# An antibody Fv against a ribosome silencing factor

A tryptophan on a β-strand was the landmark of this site on the ribosome silencing factor of *Succinivibrio*. Beside it lay a helical stretch bearing both hydrophobic and charged side chains.

Target sequence: MQTENHNTENLLERCLSILSDSKAHDIVNIDVSKASSLCDNAVICTGTSNRHVSAIAKRLEDKLYEYGYKHITLSGEQTGEWVIADLGEVMVHIMQDEVRRRYELDDLFNCMALGEA

Starting Fv: VH: QVQLPESGPRLVKPSETLSLTCSVSGESISSPKYLWTWIRQHPGKGLEWIGNIFASGNTYYSPSLKTRLTISIDTSKNQFYLRLNSATAADTAVYYCARDYIGLDRKFTYIREMDVWGQGTTVTVSS VL: DIVMTQSPLSLPVTPGEPASISCRSSQSLLLIGGQNRLDWYLQKPGQSPQLLIYLASNRFSGVPDRFSGSGSGTYFTLKISRVEAEDVGVYYCMQNYREPETFGQGTKVEIK

Predicted complex (target, then binder):
């Protein structure tokens, strides 16, 4: 079902562009719409420090606000180890490398995209 | 239903390698929803985490055992393994394998919980 | 390493009465989304450990509602509202916030 966020592809394209401009590393986009009724895409990326992770998250929030996306929720921004940006149909995980490797979220989301084993 | 029988020699001589196998049944060891863990319990004592392995082969080891420890996985046999070199009497314990379930909900609550345990196998290190 | 400290280490109980076990961590276990990475396990005599509580306060499937967990950060409590004979065993808290994962020393609950 389409929401008032414009379509997911516009939000996703803007999200990926902002992350790239913010120098996020290893940006991965995974379509999880088959396994989730609330989220179409999971985006995972890496920041080089807790400050960089928090800065990526803040820039994402600010730029999307300028595009008219008003209901963005950030979690974890104070520590900068792992920040989740809930954009509605797109969920963004911004993590330091050690944390990303510890939880192996890439594999979990890829499993969801394939219909969960 | 998932079961995790442990197997391997029950008696190991000092300085030899302690080797155990966990055979996973009822579920694929390759699933990214699971992390595979070894835990031991010394006689009359509490639980000690040994280490774990993802299906990818990525491992994490207890620092106290790291120099002697190898955990490995064979997805074709649906098994994962513990090797502990240079065994001593201090390695006498009940050894458990366990499955860590990994989940992520809409609120991004990361769930990681050892929801299935093997029955345990006693390994005695003695001459 | 994160040190987990349980109290008491031995807890004799009378059936029908409440019991409380505490667990303190040397570092905060609070992770993203307000999650406390603290689990509780019970090892009944002669059995493998079994999960009771995950993320400090969530009962695992099949666990009776007389078990409850609470706490945040560095201090956590497991409560049994009315102890039954089947609740005897050793209770462990465990953190999975950071490797190495570590357990408390265990609290042995037994009938007086």
């Amino acid at each position: 079902m389409q929401t008032e966020n414009h379509n997911t592809e516009n939000l996703l394209e803007r999200c990926l562009s902002i992350l790239s401009d913010s120098k996020a590393h290893d940006i991965v986009n995974i379509d999880v719409s088959k396994a989730s009724s609330l989220c179409d895409n999971a985006v995972i990326c890496t920041g080089t420090s807790n400050r960089h992770v928090s800065a990526i998250a803040k820039r994402l929030e600010d730029k999307l606000y300028e595009y008219g996306y008003k209901h963005i929720t950030l979690s974890g921004e104070q520590t900068g180890e792992w920040v989740i940006a809930d954009l509605g149909e797109v969920m963004v995980h911004i993590m330091q490398d050690e944390v990303r490797r510890r939880y192996e979220l890439d594999d979990l989301f890829n499993c969801m995209a394939l219909g969960e084993a | 239903q998932v079961q995790l029988p442990e197997s391997g020699p029950r008696l190991v001589k000092p300085s030899e390698t302690l080797s155990l196998t966990c055979s996973v049944s009822g579920e694929s060891i390759s699933s990214p929803k699971y992390l595979w863990t070894w835990i031991r319990q010394h006689p009359g004592k509490g639980l000690e985490w040994i280490g774990n392995i993802f299906a990818s082969g990525n491992t994490y080891y207890s620092p106290s055992l790291k120099t002697r420890l190898t955990i490995s996985i064979d997805t074709s046999k649906n098994q994962f393994y513990l090797r502990l070199n240079s065994a001593t009497a201090a390695d006498t314990a009940v050894y458990y394998c366990a499955r860590d379930y990994i989940g992520l909900d809409r609120k991004f609550t990361y769930i990681r919980e050892m929801d299935v345990w093997g029955q345990g196998t006693t390994v005695t290190v003695s001459s | 390493d994160i040190v987990m400290t349980q109290s008491p280490l031995s807890l004799p109980v009378t059936p029908g009465e409440p019991a409380s076990i505490s667990c303190r961590s040397s570092q905060s276990l609070l992770l993203i989304g307000g999650q406390n990475r603290l689990d509780w396990y019970l090892q009944k005599p002669g059995q493998s450990p079994q999960l009771l509580i995950y993320l400090a306060s969530n009962r695992f499937s099949g666990v009776p509602d007389r078990f409850s967990g609470s706490g945040s950060g560095t201090y956590f409590t497991l409560k049994i509202s009315r102890v039954e004979a089947e609740d005897v065993g050793v209770y462990y808290c465990m953190q999975n916030y950071r490797e190495p994962e570590t357990f408390g020393q265990g609290t042995k609950v037994e009938i007086k």

All the effects described here were judged at the interface of computationally predicted structures, and neither structures nor outcomes were measured. Residues are numbered sequentially along each chain, without an antibody numbering scheme, and those marked heavy or light belong to the Fv. Each variant was made from the parent, the best design up to that point, and compared with it.

## CDR-H3 and the neighboring light-chain loops

The first variant was heavy p.Phe108Leu / light p.Glu99Lys. Heavy Phe108, in CDR-H3, had rested against target Ile84 and Met91, while light Glu99, in CDR-L3, formed a salt bridge with target Arg102. Predicted affinity was essentially unchanged, and the parent stayed. The Fv shifted on the target, with the leucine meeting target Ser75, Trp82 and Ile84 and the lysine pairing with target Glu104. Having opposite charges close together on this surface may have let the reversed charge find another partner.

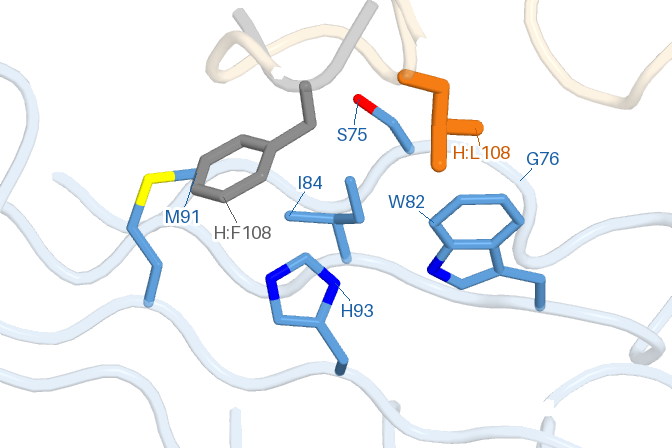
Heavy p.Phe108Leu near target Trp82, Ile84 and Met91, with the old side chain gray, the new one orange and target residues blue. Each close-up shows one of several predicted models, with close polar atoms joined by dashes; the text goes by what most predictions agree on, which may be fewer bonds.

Next came heavy p.Tyr60Glu / heavy p.Leu104Trp / heavy p.Arg112Gln / light p.Glu99Gln. Heavy Tyr60 had grazed target Arg101 and Arg102, and heavy Leu104 lay against target Phe109. Heavy Arg112 sat near the like charge of target Arg102, the salt-bridge partner of light Glu99. This variant came out behind in the prediction. It had no reliable pose, so neither the bulky tryptophan nor any of the altered charges could be singled out.

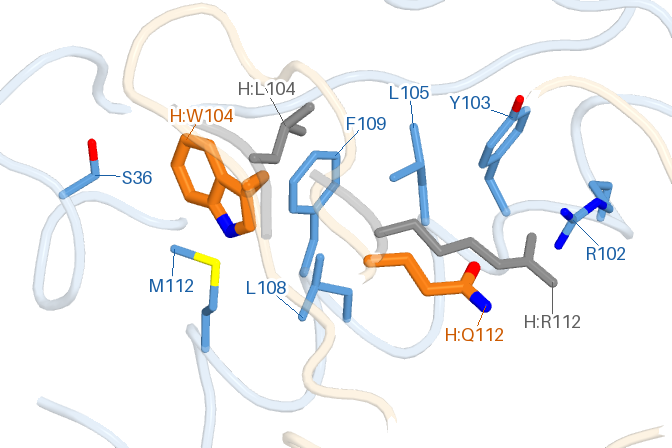
Heavy p.Leu104Trp and heavy p.Arg112Gln, with target Arg102, Tyr103, Leu108 and Phe109.

Light p.Leu31Asn changed a CDR-L1 residue that only brushed target Trp82 and Tyr103. It was predicted to bind more weakly, and could not be placed with confidence. A polar amide was probably a poorer neighbor than leucine for these aromatic rings, however light the original contact.

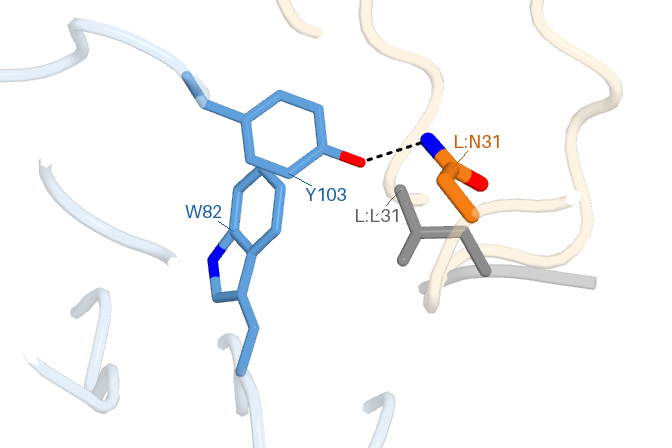
Light p.Leu31Asn beside target Trp82 and Tyr103.

Heavy p.Arg112Tyr, made alone, removed the positive charge near target Arg102. The calculation disfavored it, and no dependable pose emerged. Any relief of repulsion was apparently insufficient, perhaps because a rigid ring was harder to accommodate than a flexible chain.

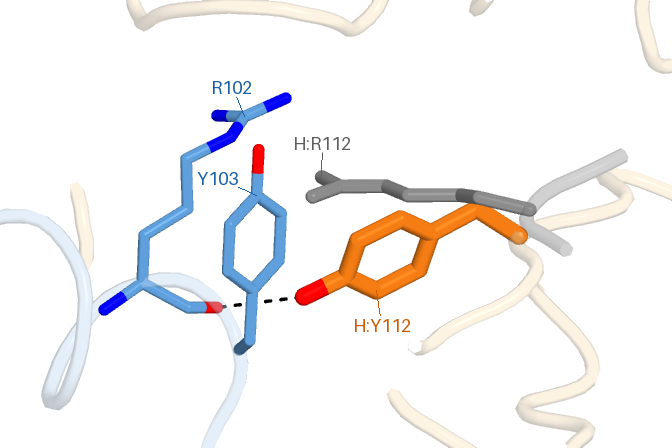
Heavy p.Arg112Tyr with target Arg102 and Tyr103.

## The surface around target Trp82 and Tyr103

Heavy p.Tyr110Pro replaced a CDR-H3 tyrosine that lay against target Trp82, Tyr103 and Leu105. Predicted affinity was far higher, and this variant became the parent. Proline kept the same partners, while heavy Ile102 and Leu104 reached target Leu108 and heavy Tyr60 settled against target Arg102. Some contacts disappeared, including a salt bridge from heavy Arg106 to target Asp86. Proline's compact, nonpolar ring and restricted backbone plausibly let the loop sit better on the hydrophobic surface.

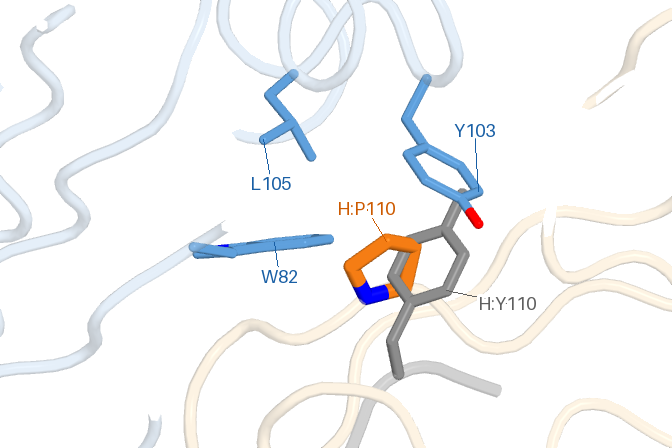
Heavy p.Tyr110Pro among target Trp82, Tyr103 and Leu105.

In heavy p.Ser56His / light p.Ile32Thr, the serine had been hydrogen-bonded to target Glu104, and the isoleucine had covered target Ser75, Trp82 and Ile84. The modelled interface was about as good as before, so the parent was retained. Histidine leaned on target Asp107 instead. Threonine kept isoleucine's partners and added a hydrogen bond to the backbone of target Trp82, but heavy Tyr60 lost its hold on target Arg102. Gains and losses may have cancelled.

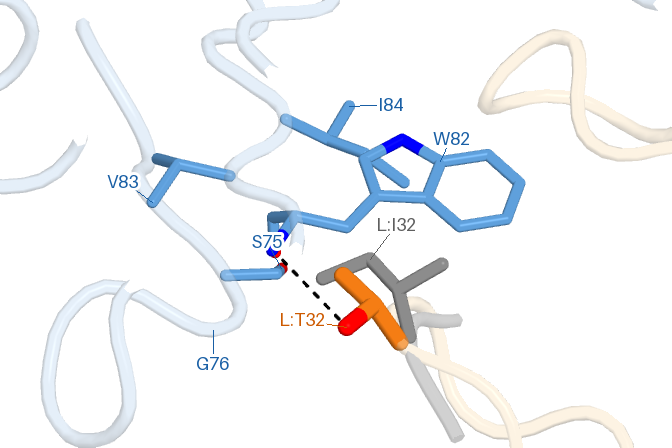
Light p.Ile32Thr beside target Ser75, Trp82 and Ile84.

Another variant combined heavy p.Pro110Val / heavy p.Arg112Tyr / light p.Ile32Val / light p.Tyr97Arg. Heavy Pro110 and light Ile32 both touched target Trp82, heavy Arg112 rested on target Tyr103 near Arg102, and light Tyr97 hydrogen-bonded to target Glu81. The modelled interface deteriorated. Light Val32 kept the earlier contacts, heavy Tyr112 stayed on target Tyr103, and light Arg97 made a salt bridge with target Glu81. Heavy Val110, however, no longer reached target Trp82. That loss was a possible cause, as was the tyrosine already disfavored alone.

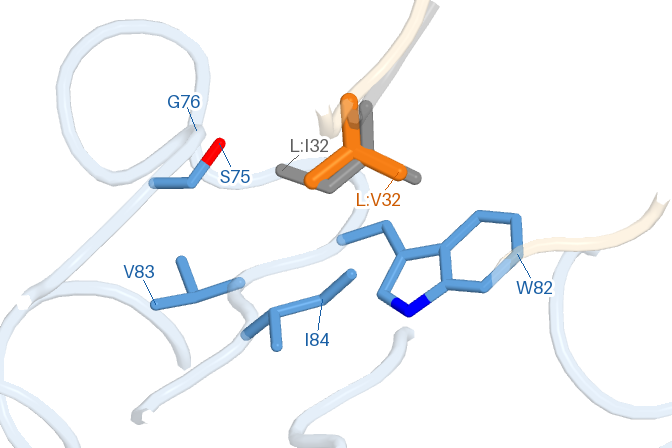
Light p.Ile32Val with target Ser75, Trp82 and Ile84.

Heavy p.Pro110Met / light p.Arg37Ile exchanged the proline on target Trp82, Tyr103 and Leu105, together with a CDR-L1 arginine that skimmed target Tyr103. Predicted affinity fell. Methionine reached the aromatic rings but missed target Leu105, and the isoleucine made no lasting contact. Heavy Ile102 also left target Leu108. A flexible chain may have held CDR-H3 less well than proline, although the mutations were not separated.

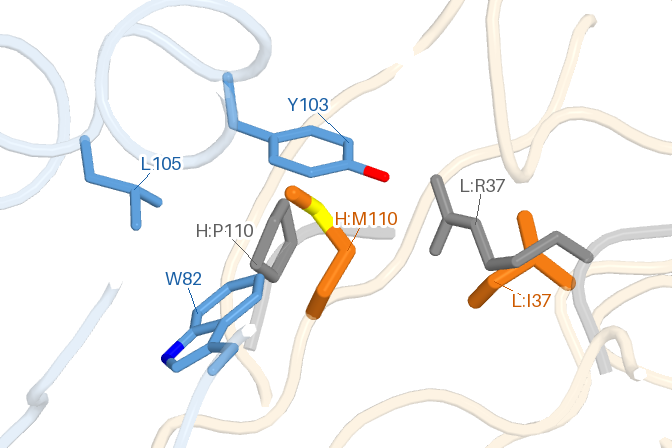
Heavy p.Pro110Met and light p.Arg37Ile near target Trp82, Tyr103 and Leu105.

The next combination was heavy p.Phe54Leu / heavy p.Phe108Tyr / light p.Ile32Phe / light p.Arg37Lys. Heavy Phe54 had lain on target Tyr103 and Glu104, and heavy Phe108 now occupied a largely nonpolar patch including target Val32, Cys39, Met91, Phe109 and Met112. Light Ile32 sat on target Ser75, Trp82 and Ile84, with light Arg37 at the edge of target Tyr103. The variant came out far behind in the prediction, without a trustworthy pose. A hydroxyl in the nonpolar patch or a large ring beside the tryptophan could have been costly, but neither was tested alone.

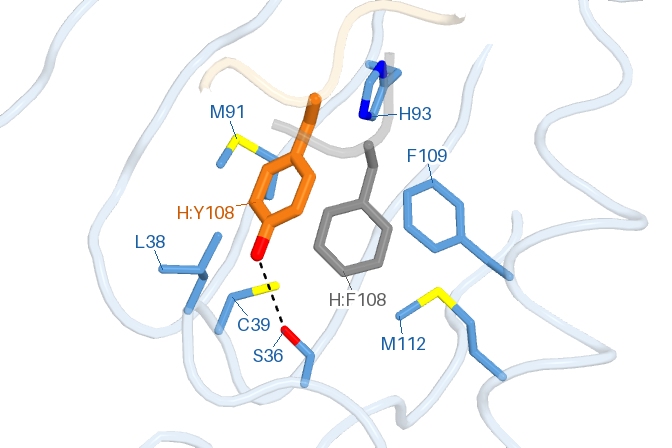
Heavy p.Phe108Tyr with target Cys39, Met91, His93, Phe109 and Met112.

Heavy p.Pro110Lys changed only the proline contacting target Trp82, Tyr103 and Leu105. It was predicted to bind far more weakly, and its placement was uncertain. Lysine removed the backbone constraint and brought a charge to a hydrophobic surface, either of which could explain the loss.

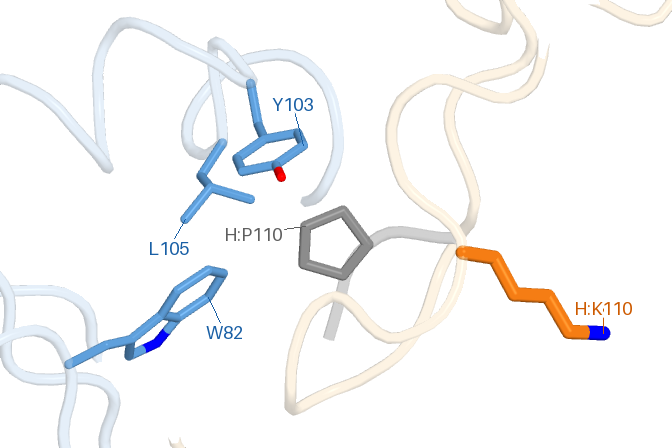
Heavy p.Pro110Lys, laid onto the parent's pose, with target Trp82, Tyr103 and Leu105.

## The target's strand face and helical flank

Heavy p.Ile111Val / light p.Gly33Leu altered residues in CDR-H3 and CDR-L1 that had no consistent contact with the target. Predicted affinity rose, and both mutations were carried forward. The valine still touched nothing steadily, whereas the leucine reached target Ile84. Heavy Ile102 gained target Tyr103, although CDR-H3 lost contacts with target Leu38 and His93. Covering the hydrophobic isoleucine was an attractive explanation, but an indirect effect of the valine remained possible.

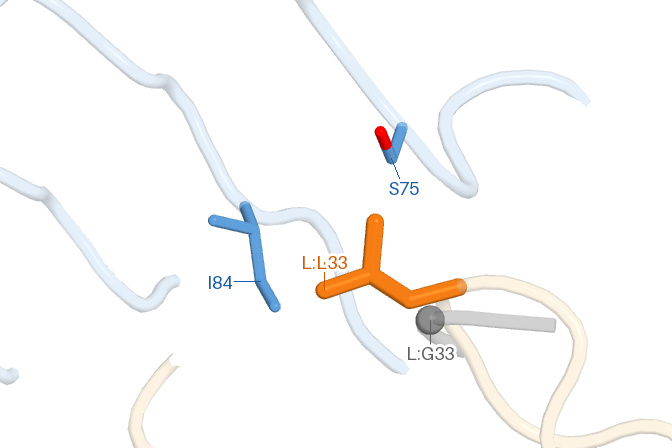
Light p.Gly33Leu near target Ser75 and Ile84.

Heavy p.Pro32Val / heavy p.Phe108Met / light p.Asn96Asp / light p.Tyr97Lys followed. Heavy Pro32, in CDR-H1, had touched target Cys111, and heavy Phe108 occupied the patch around target Cys39, Phe109 and Met112. The backbone of light Asn96 hydrogen-bonded to target Arg102, and light Tyr97 bonded to target Glu81. The calculation favored this variant, which became the parent.

Valine kept the contact with target Cys111, and methionine lay against target Leu38, Cys39, Phe109 and Met112. Light Asp96 made backbone hydrogen bonds to target Arg102 and Tyr103, while light Lys97 formed a salt bridge with target Glu81. Light Glu99 lost its own salt bridge. A pliable hydrophobic chain and better charge matching in CDR-L3 may both have helped, but the credit belonged to the set.

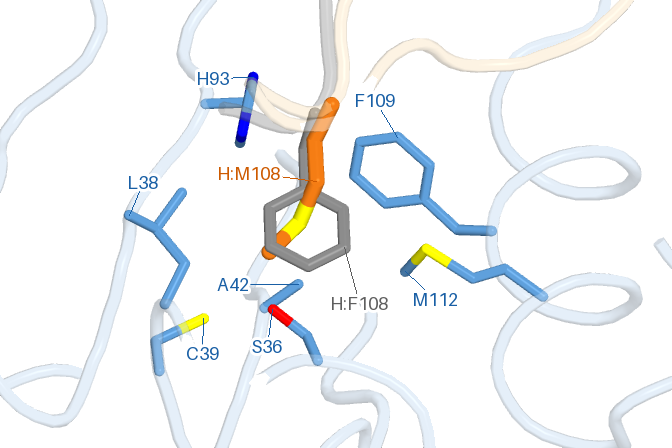
Heavy p.Phe108Met among target Leu38, Cys39, Phe109 and Met112.

In heavy p.Lys33Arg / heavy p.Leu104Phe, the lysine had touched target Ala117, and the leucine had nestled against target Leu108, Phe109 and Met112. The modelled interface deteriorated sharply. Both replacements kept the same partners, so the contacts did not explain the result. Crowding was conceivable at heavy position 104, where tryptophan had also appeared in a disfavored combination.

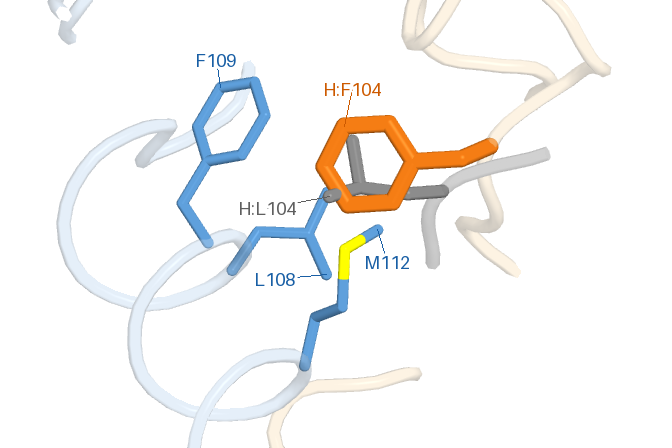
Heavy p.Leu104Phe against target Leu108, Phe109 and Met112.

## Contacts near target Arg102, Glu104 and Leu38

Heavy p.Arg112Met revisited the arginine lying on target Tyr103 near Arg102. The prediction put it level with the parent, which was kept. Methionine preserved the packing without the like charge, and light Lys97 gained a backbone hydrogen bond to target Arg102. Together with the tyrosine result, this suggested that a flexible chain mattered more here than charge.

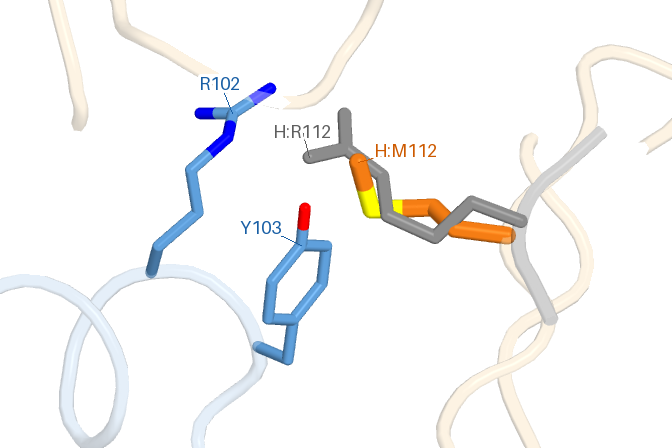
Heavy p.Arg112Met beside target Arg102 and Tyr103.

Heavy p.Asn58Lys / heavy p.Pro110Asn / light p.Asp96Leu / light p.Arg98Asn reached across the interface. Heavy Asn58 had hydrogen-bonded to target Glu104, and heavy Pro110 sat on target Trp82, Tyr103 and Leu105. Light Asp96 bonded through its backbone to target Arg102 and Tyr103, and light Arg98 paired with target Glu81. Predicted affinity was far lower, and no convincing pose was found. Losing the proline fitted the earlier pattern, though the altered polar contacts could also have contributed.

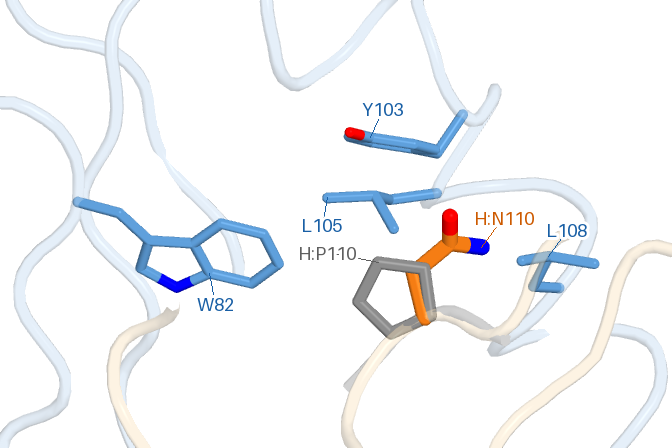
Heavy p.Pro110Asn, laid onto the parent's pose, with target Trp82, Tyr103, Leu105 and Leu108.

Heavy p.Lys107Arg / light p.Phe60Tyr changed a lysine in faint contact with target Leu38 and a CDR-L2 phenylalanine with no stable target partner. The calculation showed no clear preference, and the parent stood. Arginine only brushed target Leu38 and His93, tyrosine gained no partner, and heavy Met108 lost target Leu38. These conservative changes were probably too peripheral to matter much.

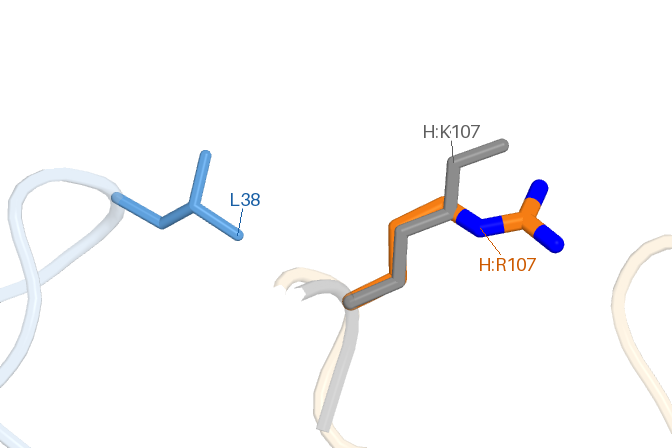
Heavy p.Lys107Arg near target Leu38.

## The interface as a whole

The best design carried heavy p.Pro32Val / heavy p.Phe108Met / heavy p.Tyr110Pro / heavy p.Ile111Val / light p.Gly33Leu / light p.Asn96Asp / light p.Tyr97Lys. It had a confidently modelled interface and was predicted to bind far more tightly than the starting Fv.

Its sequence: VH: QVQLPESGPRLVKPSETLSLTCSVSGESISSVKYLWTWIRQHPGKGLEWIGNIFASGNTYYSPSLKTRLTISIDTSKNQFYLRLNSATAADTAVYYCARDYIGLDRKMTPVREMDVWGQGTTVTVSS VL: DIVMTQSPLSLPVTPGEPASISCRSSQSLLLILGQNRLDWYLQKPGQSPQLLIYLASNRFSGVPDRFSGSGSGTYFTLKISRVEAEDVGVYYCMQDKREPETFGQGTKVEIK

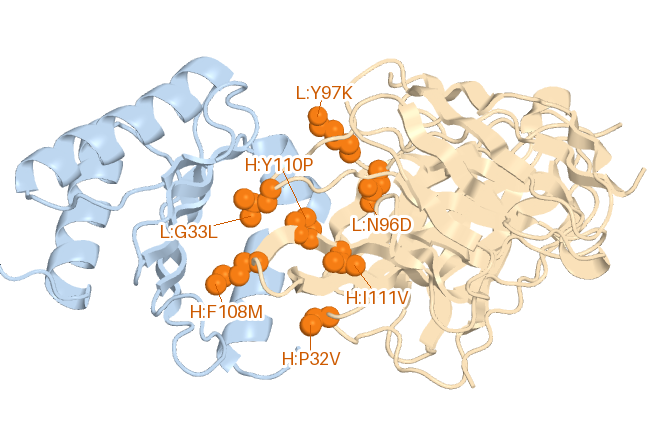
The whole final complex, with the target pale blue, the Fv pale orange and side chains that differ from the start as orange spheres.

The predictions favored nonpolar cover for target Trp82, Tyr103 and Leu105, above all by proline at heavy 110. Leucine at light 31 flanked the aromatic rings, and aliphatic residues at light 32 and 33 covered target Ile84, with threonine apparently tolerated at light 32. Around target Phe109 and Met112, the favored design used leucine at heavy 104 and methionine at heavy 108.

At the polar rim, it met target Glu81 with positive side chains at light 97 and 98, target Arg102 with light Glu101 and the backbone of light Asp96, and target Glu104 with hydrogen bonds from heavy Asn58 and Tyr60.

The clearest things to avoid, by the predictions, were lysine at heavy 110, asparagine at light 31 and tyrosine at heavy 112, where flexible arginine or methionine served about equally. Other replacements of heavy Pro110 and aromatic rings at heavy 104 also warranted caution, although they were tried only in combinations.